Designing a nanobody against Cmr5

The target is Cmr5, a small subunit of bacterial type III-B CRISPR complexes. Its site here is a mostly helical surface flanked by loops, and the binder is a 121-residue nanobody.

Target sequence: MISQDCQRAQRAYARVTARIGGESTDKYKSFALGFPALVHSCGLAQAIAYAQAKALPEYRKDLAYVVTKEMDIETLAQKARTAELPEYRRLTRDVISAASWIKRYVEAFFEKPEEGTDE

Starting nanobody: EVQLVESGGGLVQAGGSLRLSCAASGRTSSILSIGWFRQAPGKERTFVARIFTGNGATYYADSVKGRFTISRDNAKNTVYLQMNSLKPEDTAIYYCAATVLSGGFIPVTYWGQGTQVTVSS

Folding the sequences together gives this model.
């Protein structure tokens, strides 16, 4: 039996590994590394709004997919704005879990350019 | 647990070639990727090349593309780095690294001890 957290790990693995060698992986990684902490510090609703404004479309799609297969970023944002406290807490936990798995896999598989590659 | 042993380093003239080997032992069936990193004196360790065990996909740092080739011998659990057209800038300790999923999900990286490559001008 696979827990929801294990299922999120599998989805995060699939999405991150599909992007290896692709365009804009630097920006994807940079946002992904900081997003779990942003949710902790600013709360779910503010963090999702920030992601809608600043994250690559690819990251937003991956985050929503990893949370649940059926969710998209717009639905996640609406739920974050309207959920009563029990659902809001559960959703916060689920988003942090999803974002943390994405972070772990980008750390493992997305390589930074060599120092001084801002040329 | 995975153990990695590098070999094949040495001193070579600029323009020359070397082939590094990385022999993996232990729980090698769980390895997702094996790669090479290098650390020049006074610098951070940087990525050189990686090969994924499942689909055989390879990735290279821009500084080595066209000169270095990573390959794998499945039967020996060994990964090779063929380094051609070597430059003094390639001088570094070269480390083999293997990434596995612990418990099926958590990425863990195992490192070898390193092998010195010195390219003289």
């Amino acid at each position: 039996m696979i827990s929801q957290d294990c299922q999120r790990a599998q989805r995060a693995y699939a999405r991150v590994t599909a992007r290896i060698g692709g365009e804009s992986t630097d920006k994807y990684k940079s946002f992904a590394l900081g997003f779990p902490a942003l949710v902790h510090s600013c709360g779910l609703a503010q963090a999702i709004a920030y992601a809608q404004a600043k994250a690559l479309p690819e990251y937003r799609k991956d985050l929503a997919y990893v949370v649940t297969k059926e969710m998209d970023i717009e639905t996640l944002a609406q739920k974050a704005r309207t959920a009563e406290l029990p659902e809001y807490r559960r959703l916060t936990r689920d988003v942090i879990s999803a974002a943390s798995w994405i972070k772990r896999y980008v750390e493992a598989f997305f390589e930074k350019p060599e120092e001084g590659t801002d040329e | 647990e995975v153990q990695l042993v590098e070999s094949g380093g040495g001193l070579v003239q600029a323009g020359g070639s070397l082939r590094l080997s990385c022999a993996a032992s232990g729980r090698t069936s769980s390895i997702l990727s094996i790669g090479w990193f290098r650390q020049a004196p006074g610098k951070e360790r940087t990525f050189v090349a990686r090969i994924f065990t499942g689909n055989g996909a390879t990735y290279y740092a821009d500084s080595v593309k066209g000169r270095f080739t990573i390959s794998r011998d499945n039967a020996k659990n060994t990964v090779y780095l063929q380094m051609n057209s070597l430059k003094p800038e390639d001088t570094a300790i070269y480390y083999c690294a293997a990434t596995v999923l612990s418990g099926g999900f958590i990425p863990v990286t195992y490192w070898g001890q390193g092998t010195q490559v010195t390219v003289s001008s």

Numbering runs sequentially along each chain, not by an antibody scheme. The target's helices contribute A9, Y13, T17, W101, R104, Y105, A108 and F109, and its loops add I20, G21, E111, K112 and E114. Every structure and outcome below is a computer prediction, not a laboratory measurement. Each round edits the parent, meaning the best nanobody so far.

1. The edit is S33A in CDR1. The starting nanobody cannot be placed reliably on the target, so S33 has no contacts to describe. Should S33A be adopted, the target is predicted to be held more weakly. The variant has no dependable pose either, so contacts cannot explain the result. S33 stays.

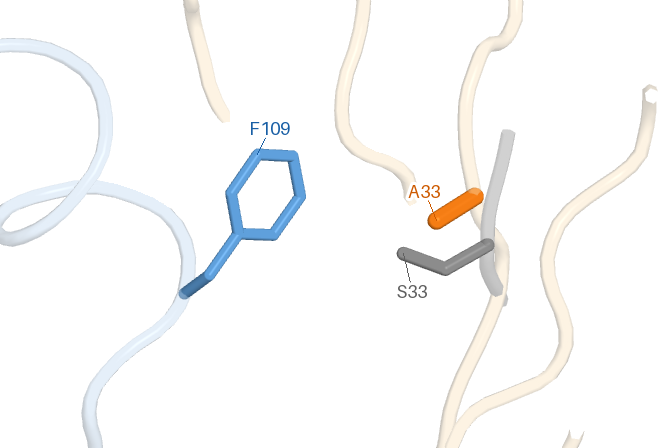
S33A near target F109, with the old side chain in gray, the new one in orange and target residues in blue. Throughout, dashed lines are the polar contacts of just the one model drawn; the text goes by what most predictions agree on, which may be fewer bonds.

2. This round combines L32V in CDR1 with V108T and T109K in CDR3, again with no parent contacts to go on. Basically, these edits push predicted binding sharply upward. A defined pose appears, with V32 against target F109, binder K109 grazing target A108 and E111, and binder T108 making no consistent contact. The smaller valine may fit better beside the aromatic ring, but no edit can be credited alone. All three are carried into the new parent.

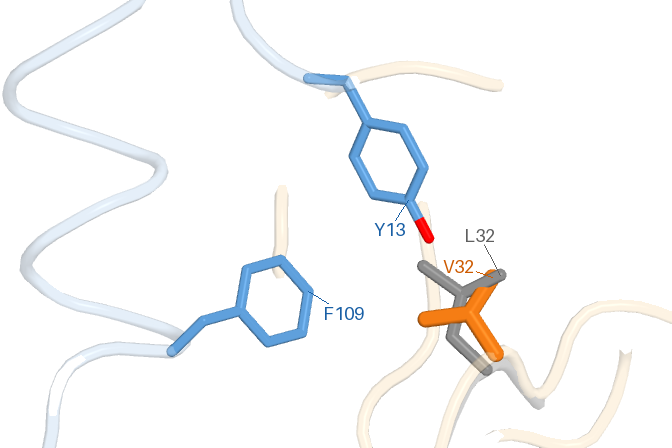
L32V with target Y13 and F109.

3. Next come Y59L in CDR2 and L101Y and F105Y in CDR3. In the parent, Y59 lies against target I20 and G21, and L101 against target Y13. Binder F105 covers target C6, A9, Q10 and W101, while its backbone hydrogen-bonds to target Y105. For this variant, the predicted affinity declines steeply. No reliable pose remains. Adding hydroxyl groups and bulk to CDR3 might disturb its packing, though shortening residue 59 could matter as much. The parent stays.

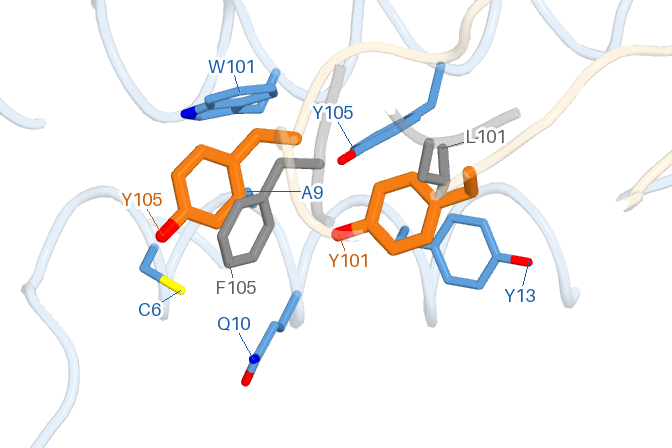
F105Y and L101Y with target C6, A9, Q10, Y13, W101 and Y105.

4. F105L alone replaces the ring lying over target C6, A9, Q10 and W101 with a smaller aliphatic group. The predicted outcome, compared with the parent, is a wash. Leucine still reaches target A9 and W101 and keeps the backbone hydrogen bond to target Y105, but gives up C6 and Q10. This suggests that the ring's extra reach brings little net benefit. The parent keeps F105.

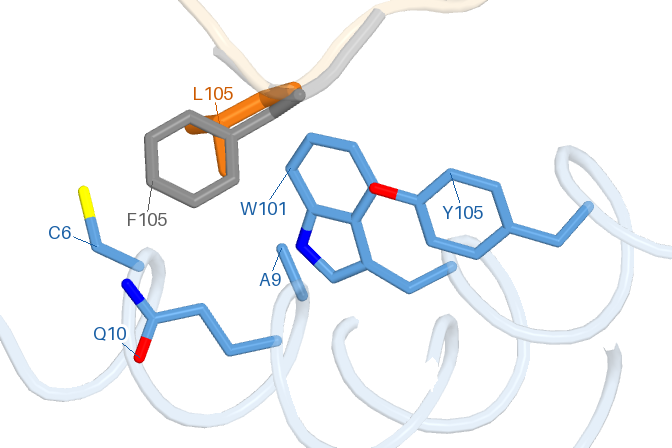
F105L with target C6, A9, Q10, W101 and Y105.

5. The edits are F52V in CDR2 and F105I and P107K in CDR3. F52 bridges target I20 and F109, F105 covers the patch around target W101, and P107 rests on target Y105 and A108. Should the binder carry all three, its affinity is expected to fall a long way. The variant cannot be confidently positioned. Shrinking F52 and putting a charged, flexible lysine at a largely nonpolar contact are both plausible causes, but this round cannot separate the edits. None is kept.

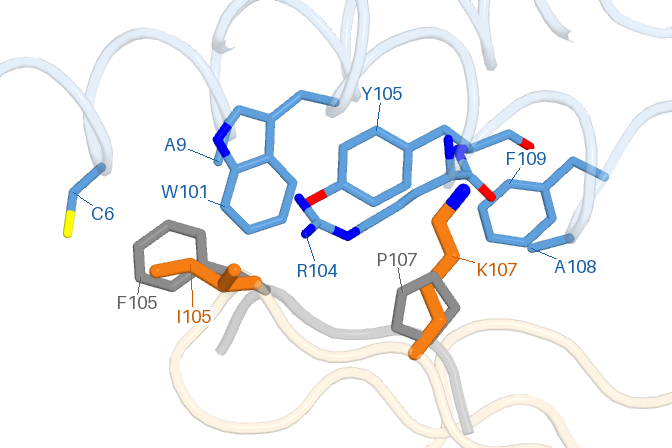
F105I and P107K laid onto the parent's pose, with target residues including W101, Y105 and A108.

6. P107V changes only the CDR3 proline that sits against target Y105 and A108. Should it be adopted, the target is predicted to be held much more weakly. Valine touches both residues and also target F109, but binder R50 stops packing against F109, and binder F105 comes off target W101. Proline's ring restricts the backbone, so it probably shapes the loop in a way that supports contacts elsewhere. P107 stays.

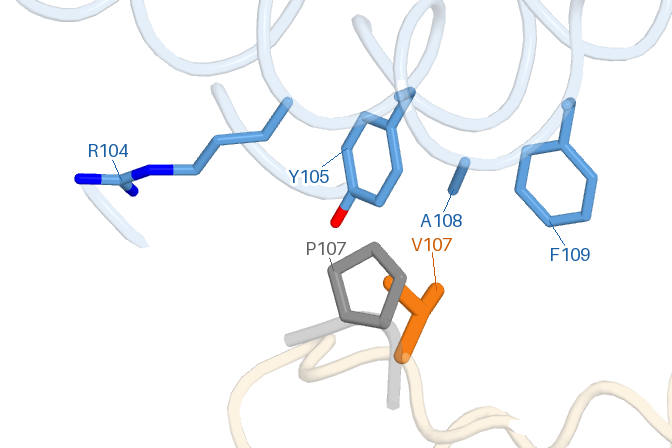
P107V with target R104, Y105, A108 and F109.

7. This round pairs G54S in CDR2 with S102L and F105P in CDR3. Neither G54 nor S102 touches the target consistently, while F105 spans target C6, A9, Q10 and W101. Basically, the set drives modelled binding far downward. S54 and L102 make no steady contact either, and P105 retains target A9, W101 and the backbone bond to target Y105. Leucine had the same contacts in round 4 without a penalty, so contacts do not explain the drop. Altered backbone preferences might. The parent is unchanged.

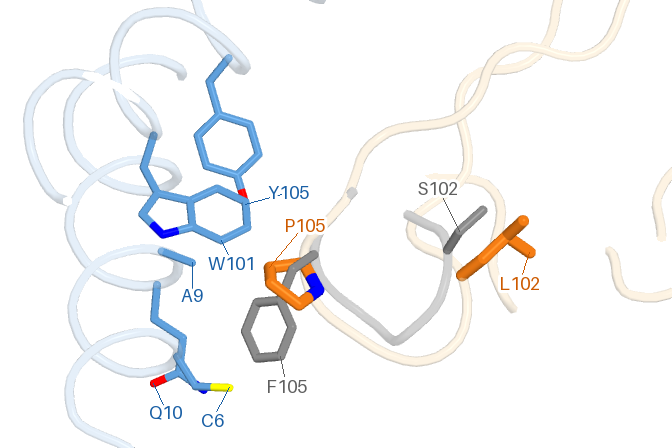
F105P and S102L with target C6, A9, Q10, W101 and Y105.

8. Here the edits are Y59F, F105W and P107I. The old residues meet the target at I20 and G21, around W101, and at Y105 and A108, respectively. For this variant, the computed affinity declines sharply. F59 keeps its partners, but the pose shifts: W105 lies on target A9, Q10 and Y13, with its backbone bond intact, and I107 on target Y105 and F109. Binder V32, R50 and I106 lose their packing against target F109, E111 and W101, respectively. Losing the proline may contribute, as in round 6, and so may tryptophan's bulk. The edits are dropped.

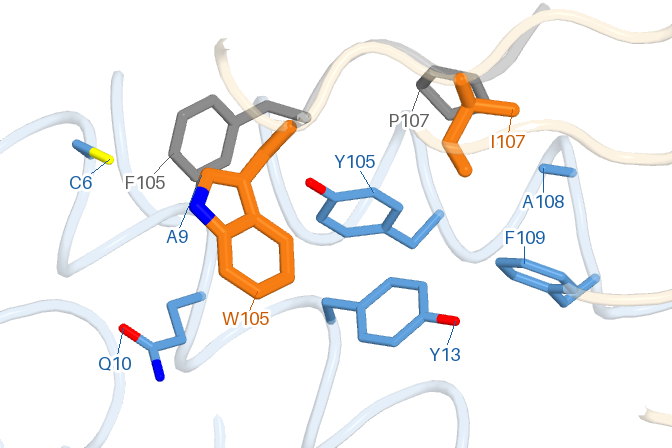
F105W and P107I with target residues including A9, Q10, Y13, Y105 and F109.

9. F105G removes the side chain that covers target C6, A9, Q10 and W101. The predicted binding outcome, set against the parent, is a gain. Only the backbone hydrogen bond to target Y105 remains at this position. The backbone therefore seems to be the useful part, and glycine may let CDR3 settle with less strain or crowding. The G105 design becomes the parent.

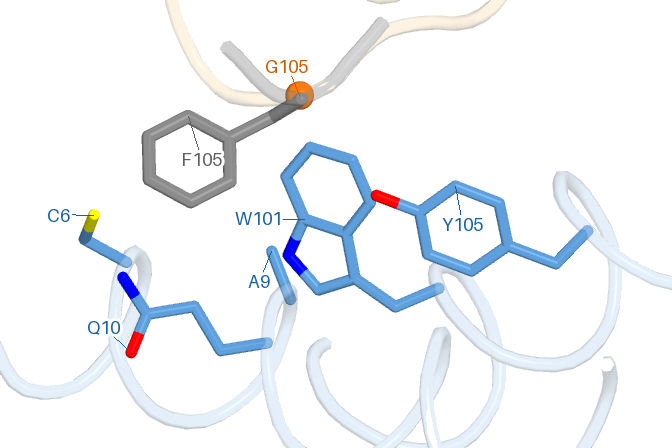
F105G with target C6, A9, Q10, W101 and Y105.

10. V32Y and S33L in CDR1 come with F52P in CDR2. All three positions surround target F109: V32 presses against it, S33 just brushes it, and F52 now spans it along with target T17 and I20. Should the binder carry these edits, its predicted affinity will fall steeply. No trustworthy pose is found. Larger CDR1 residues could crowd F109, and proline both removes an aromatic contact and could distort CDR2. The parent stays.

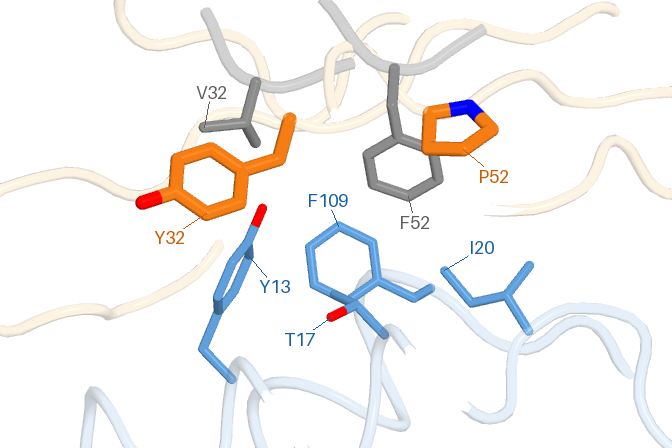
V32Y and F52P with target Y13, T17, I20 and F109.

11. R50M changes a CDR2 arginine that lies against target F109 and E111, hydrogen-bonds to the F109 backbone and forms a salt bridge with E111. Should R50M be adopted, the target is expected to be held far more weakly. The nanobody no longer has a well-defined placement. Methionine offers a long nonpolar chain but no charge or side-chain hydrogen-bond donor, so arginine's polar interactions probably anchor the interface. R50 is retained.

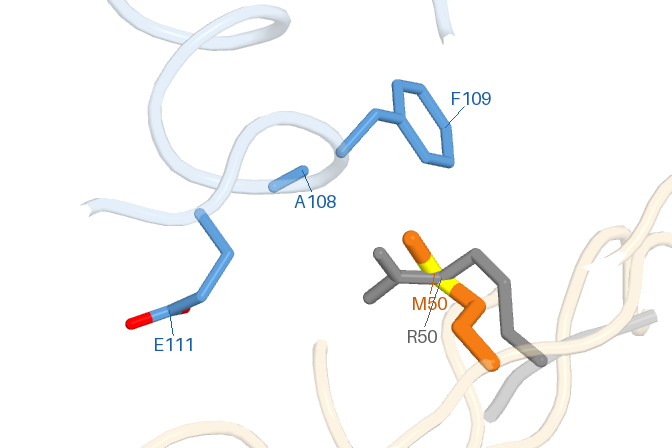
R50M with target A108, F109 and E111.

12. G105I adds a branched side chain where the parent has just a backbone hydrogen bond to target Y105. Basically, G105I pushes predicted binding downward. Isoleucine keeps that bond and picks up target A9 and W101, but binder F52 loses touch with target T17. As in round 9, filling this space appears to be worth less than leaving the loop free to adjust. G105 stays.

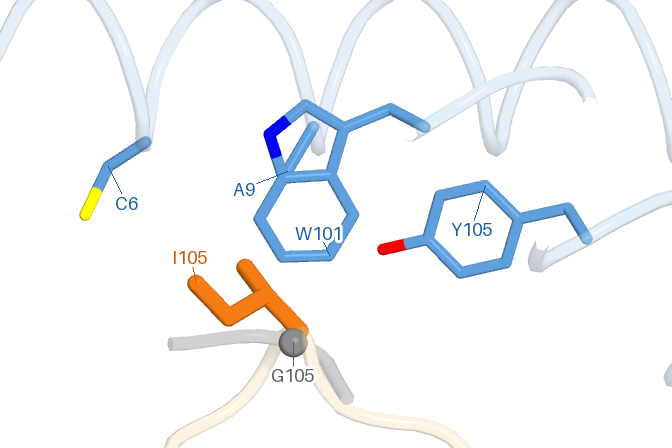
G105I with target C6, A9, W101 and Y105.

13. This round makes S33F, F52A and G105R. In the parent, S33 grazes target F109, F52 covers target T17, I20 and F109, and G105 bonds to target Y105. For this variant, the modelled affinity declines heavily. F33 takes over the partners of F52, while A52 makes no lasting contact. R105 keeps the backbone bond, touches target C6, A9 and W101, and forms a salt bridge with target D5. However, binder V32 and T99 both lose target F109. Disturbed packing around that ring may outweigh the additions, though the edits cannot be judged separately. None is carried forward.

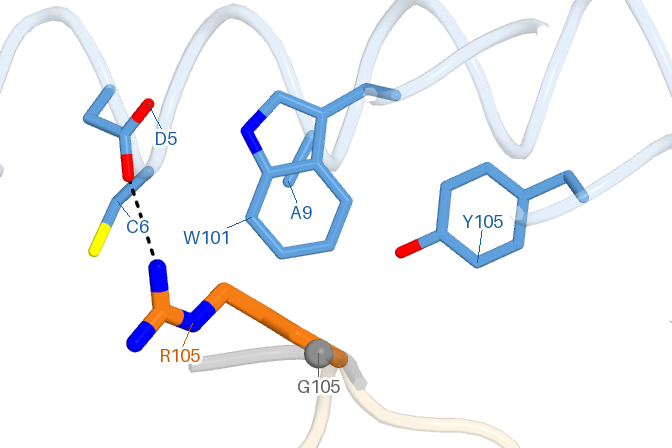
G105R with target D5, C6, A9, W101 and Y105.

14. L101I swaps the CDR3 leucine resting on target Y13 for its isomer. The predicted binding outcome, relative to the parent, is a loss. Isoleucine keeps Y13 and also reaches target Y105 and F109, so the contacts alone do not account for it. Branching closer to the backbone may suit this loop less well. The parent keeps L101.

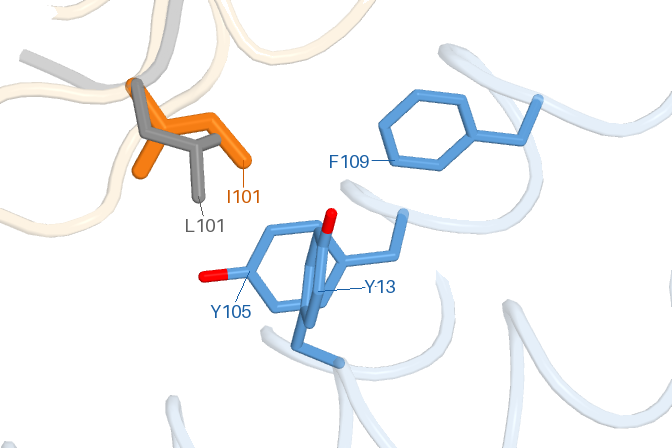
L101I with target Y13, Y105 and F109.

15. I106M changes the CDR3 residue that leans on target W101. Should the binder carry it, its affinity is predicted to hold about steady. Methionine keeps W101 and extends to target R104. Either hydrophobic side chain seems able to cover the tryptophan, and the longer reach brings no clear benefit. I106 remains in the parent.

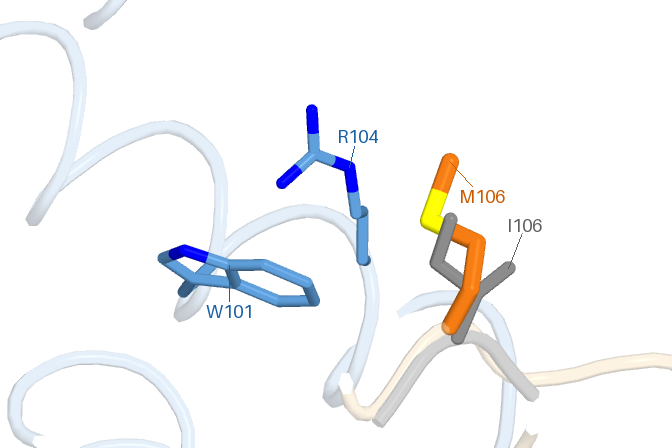
I106M with target W101 and R104.

16. The edits are Y59R, L101F and P107D. In this parent, Y59 touches target I20, L101 touches target Y13, and P107 sits against target R104, Y105 and A108. Should the set be adopted, the computed hold on the target will be much weaker. The pose becomes too uncertain to read. Replacing the proline with a charged residue is a reasonable suspect given round 6, but the other edits may contribute. The parent stays.

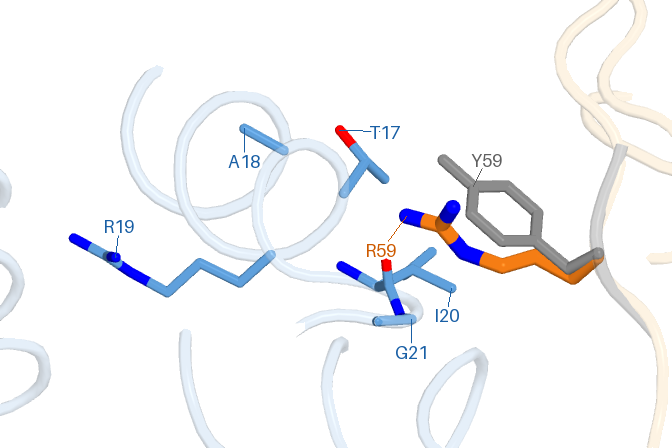
Y59R laid onto the parent's pose, with target T17, A18, R19, I20 and G21.

17. P107G puts the most flexible residue in place of the proline that meets target R104, Y105 and A108. Basically, it sends predicted binding far downward. The variant has no convincing pose. Glycine removes both the ring's packing surface and its backbone restraint. Since valine supplies packing and also fares badly, the restraint probably matters. P107 is kept.

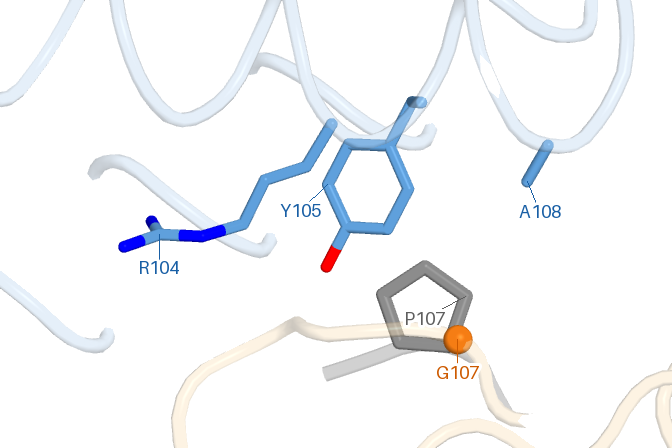
P107G laid onto the parent's pose, with target R104, Y105 and A108.

The best design overall is the one from round 9, carrying L32V, F105G, V108T and T109K. It is predicted to bind far better than the start, with moderate confidence in the modelled interface.

Final nanobody: EVQLVESGGGLVQAGGSLRLSCAASGRTSSIVSIGWFRQAPGKERTFVARIFTGNGATYYADSVKGRFTISRDNAKNTVYLQMNSLKPEDTAIYYCAATVLSGGGIPTKYWGQGTQVTVSS

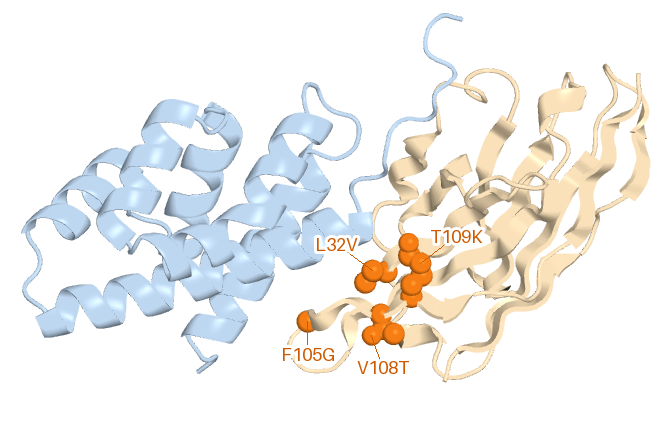
The final complex, with the target in pale blue, the binder in pale orange and side chains that differ from the start as orange spheres.

The predictions favor a snug, mostly nonpolar surround for target F109, supplied by binder V32, F52, T99 and R50, with F52 also covering target T17 and I20. Arginine at binder position 50 has the clearest support in this group, probably because it engages both the F109 backbone and the charge of target E111. The case for compact residues at 32 and 33 and an aromatic at 52 is less certain, resting mainly on combined edits, and serine is preferred to alanine at 33 in the starting design. Binder Y59 on target I20 is never tested alone. The modelled framework contacts are not tested at all, including salt bridges from binder R38 to target E114 and from binder E44 to target K112.

In CDR3, the predictions favor leucine at 101 against target Y13, glycine at 105 with its backbone bonded to target Y105, a hydrophobic residue such as isoleucine or methionine at 106 against target W101, and proline at 107. They argue against removing the charge at 50, replacing that proline, or adding bulk merely to touch more of the target. A new contact is best judged together with what happens to the rest of the interface.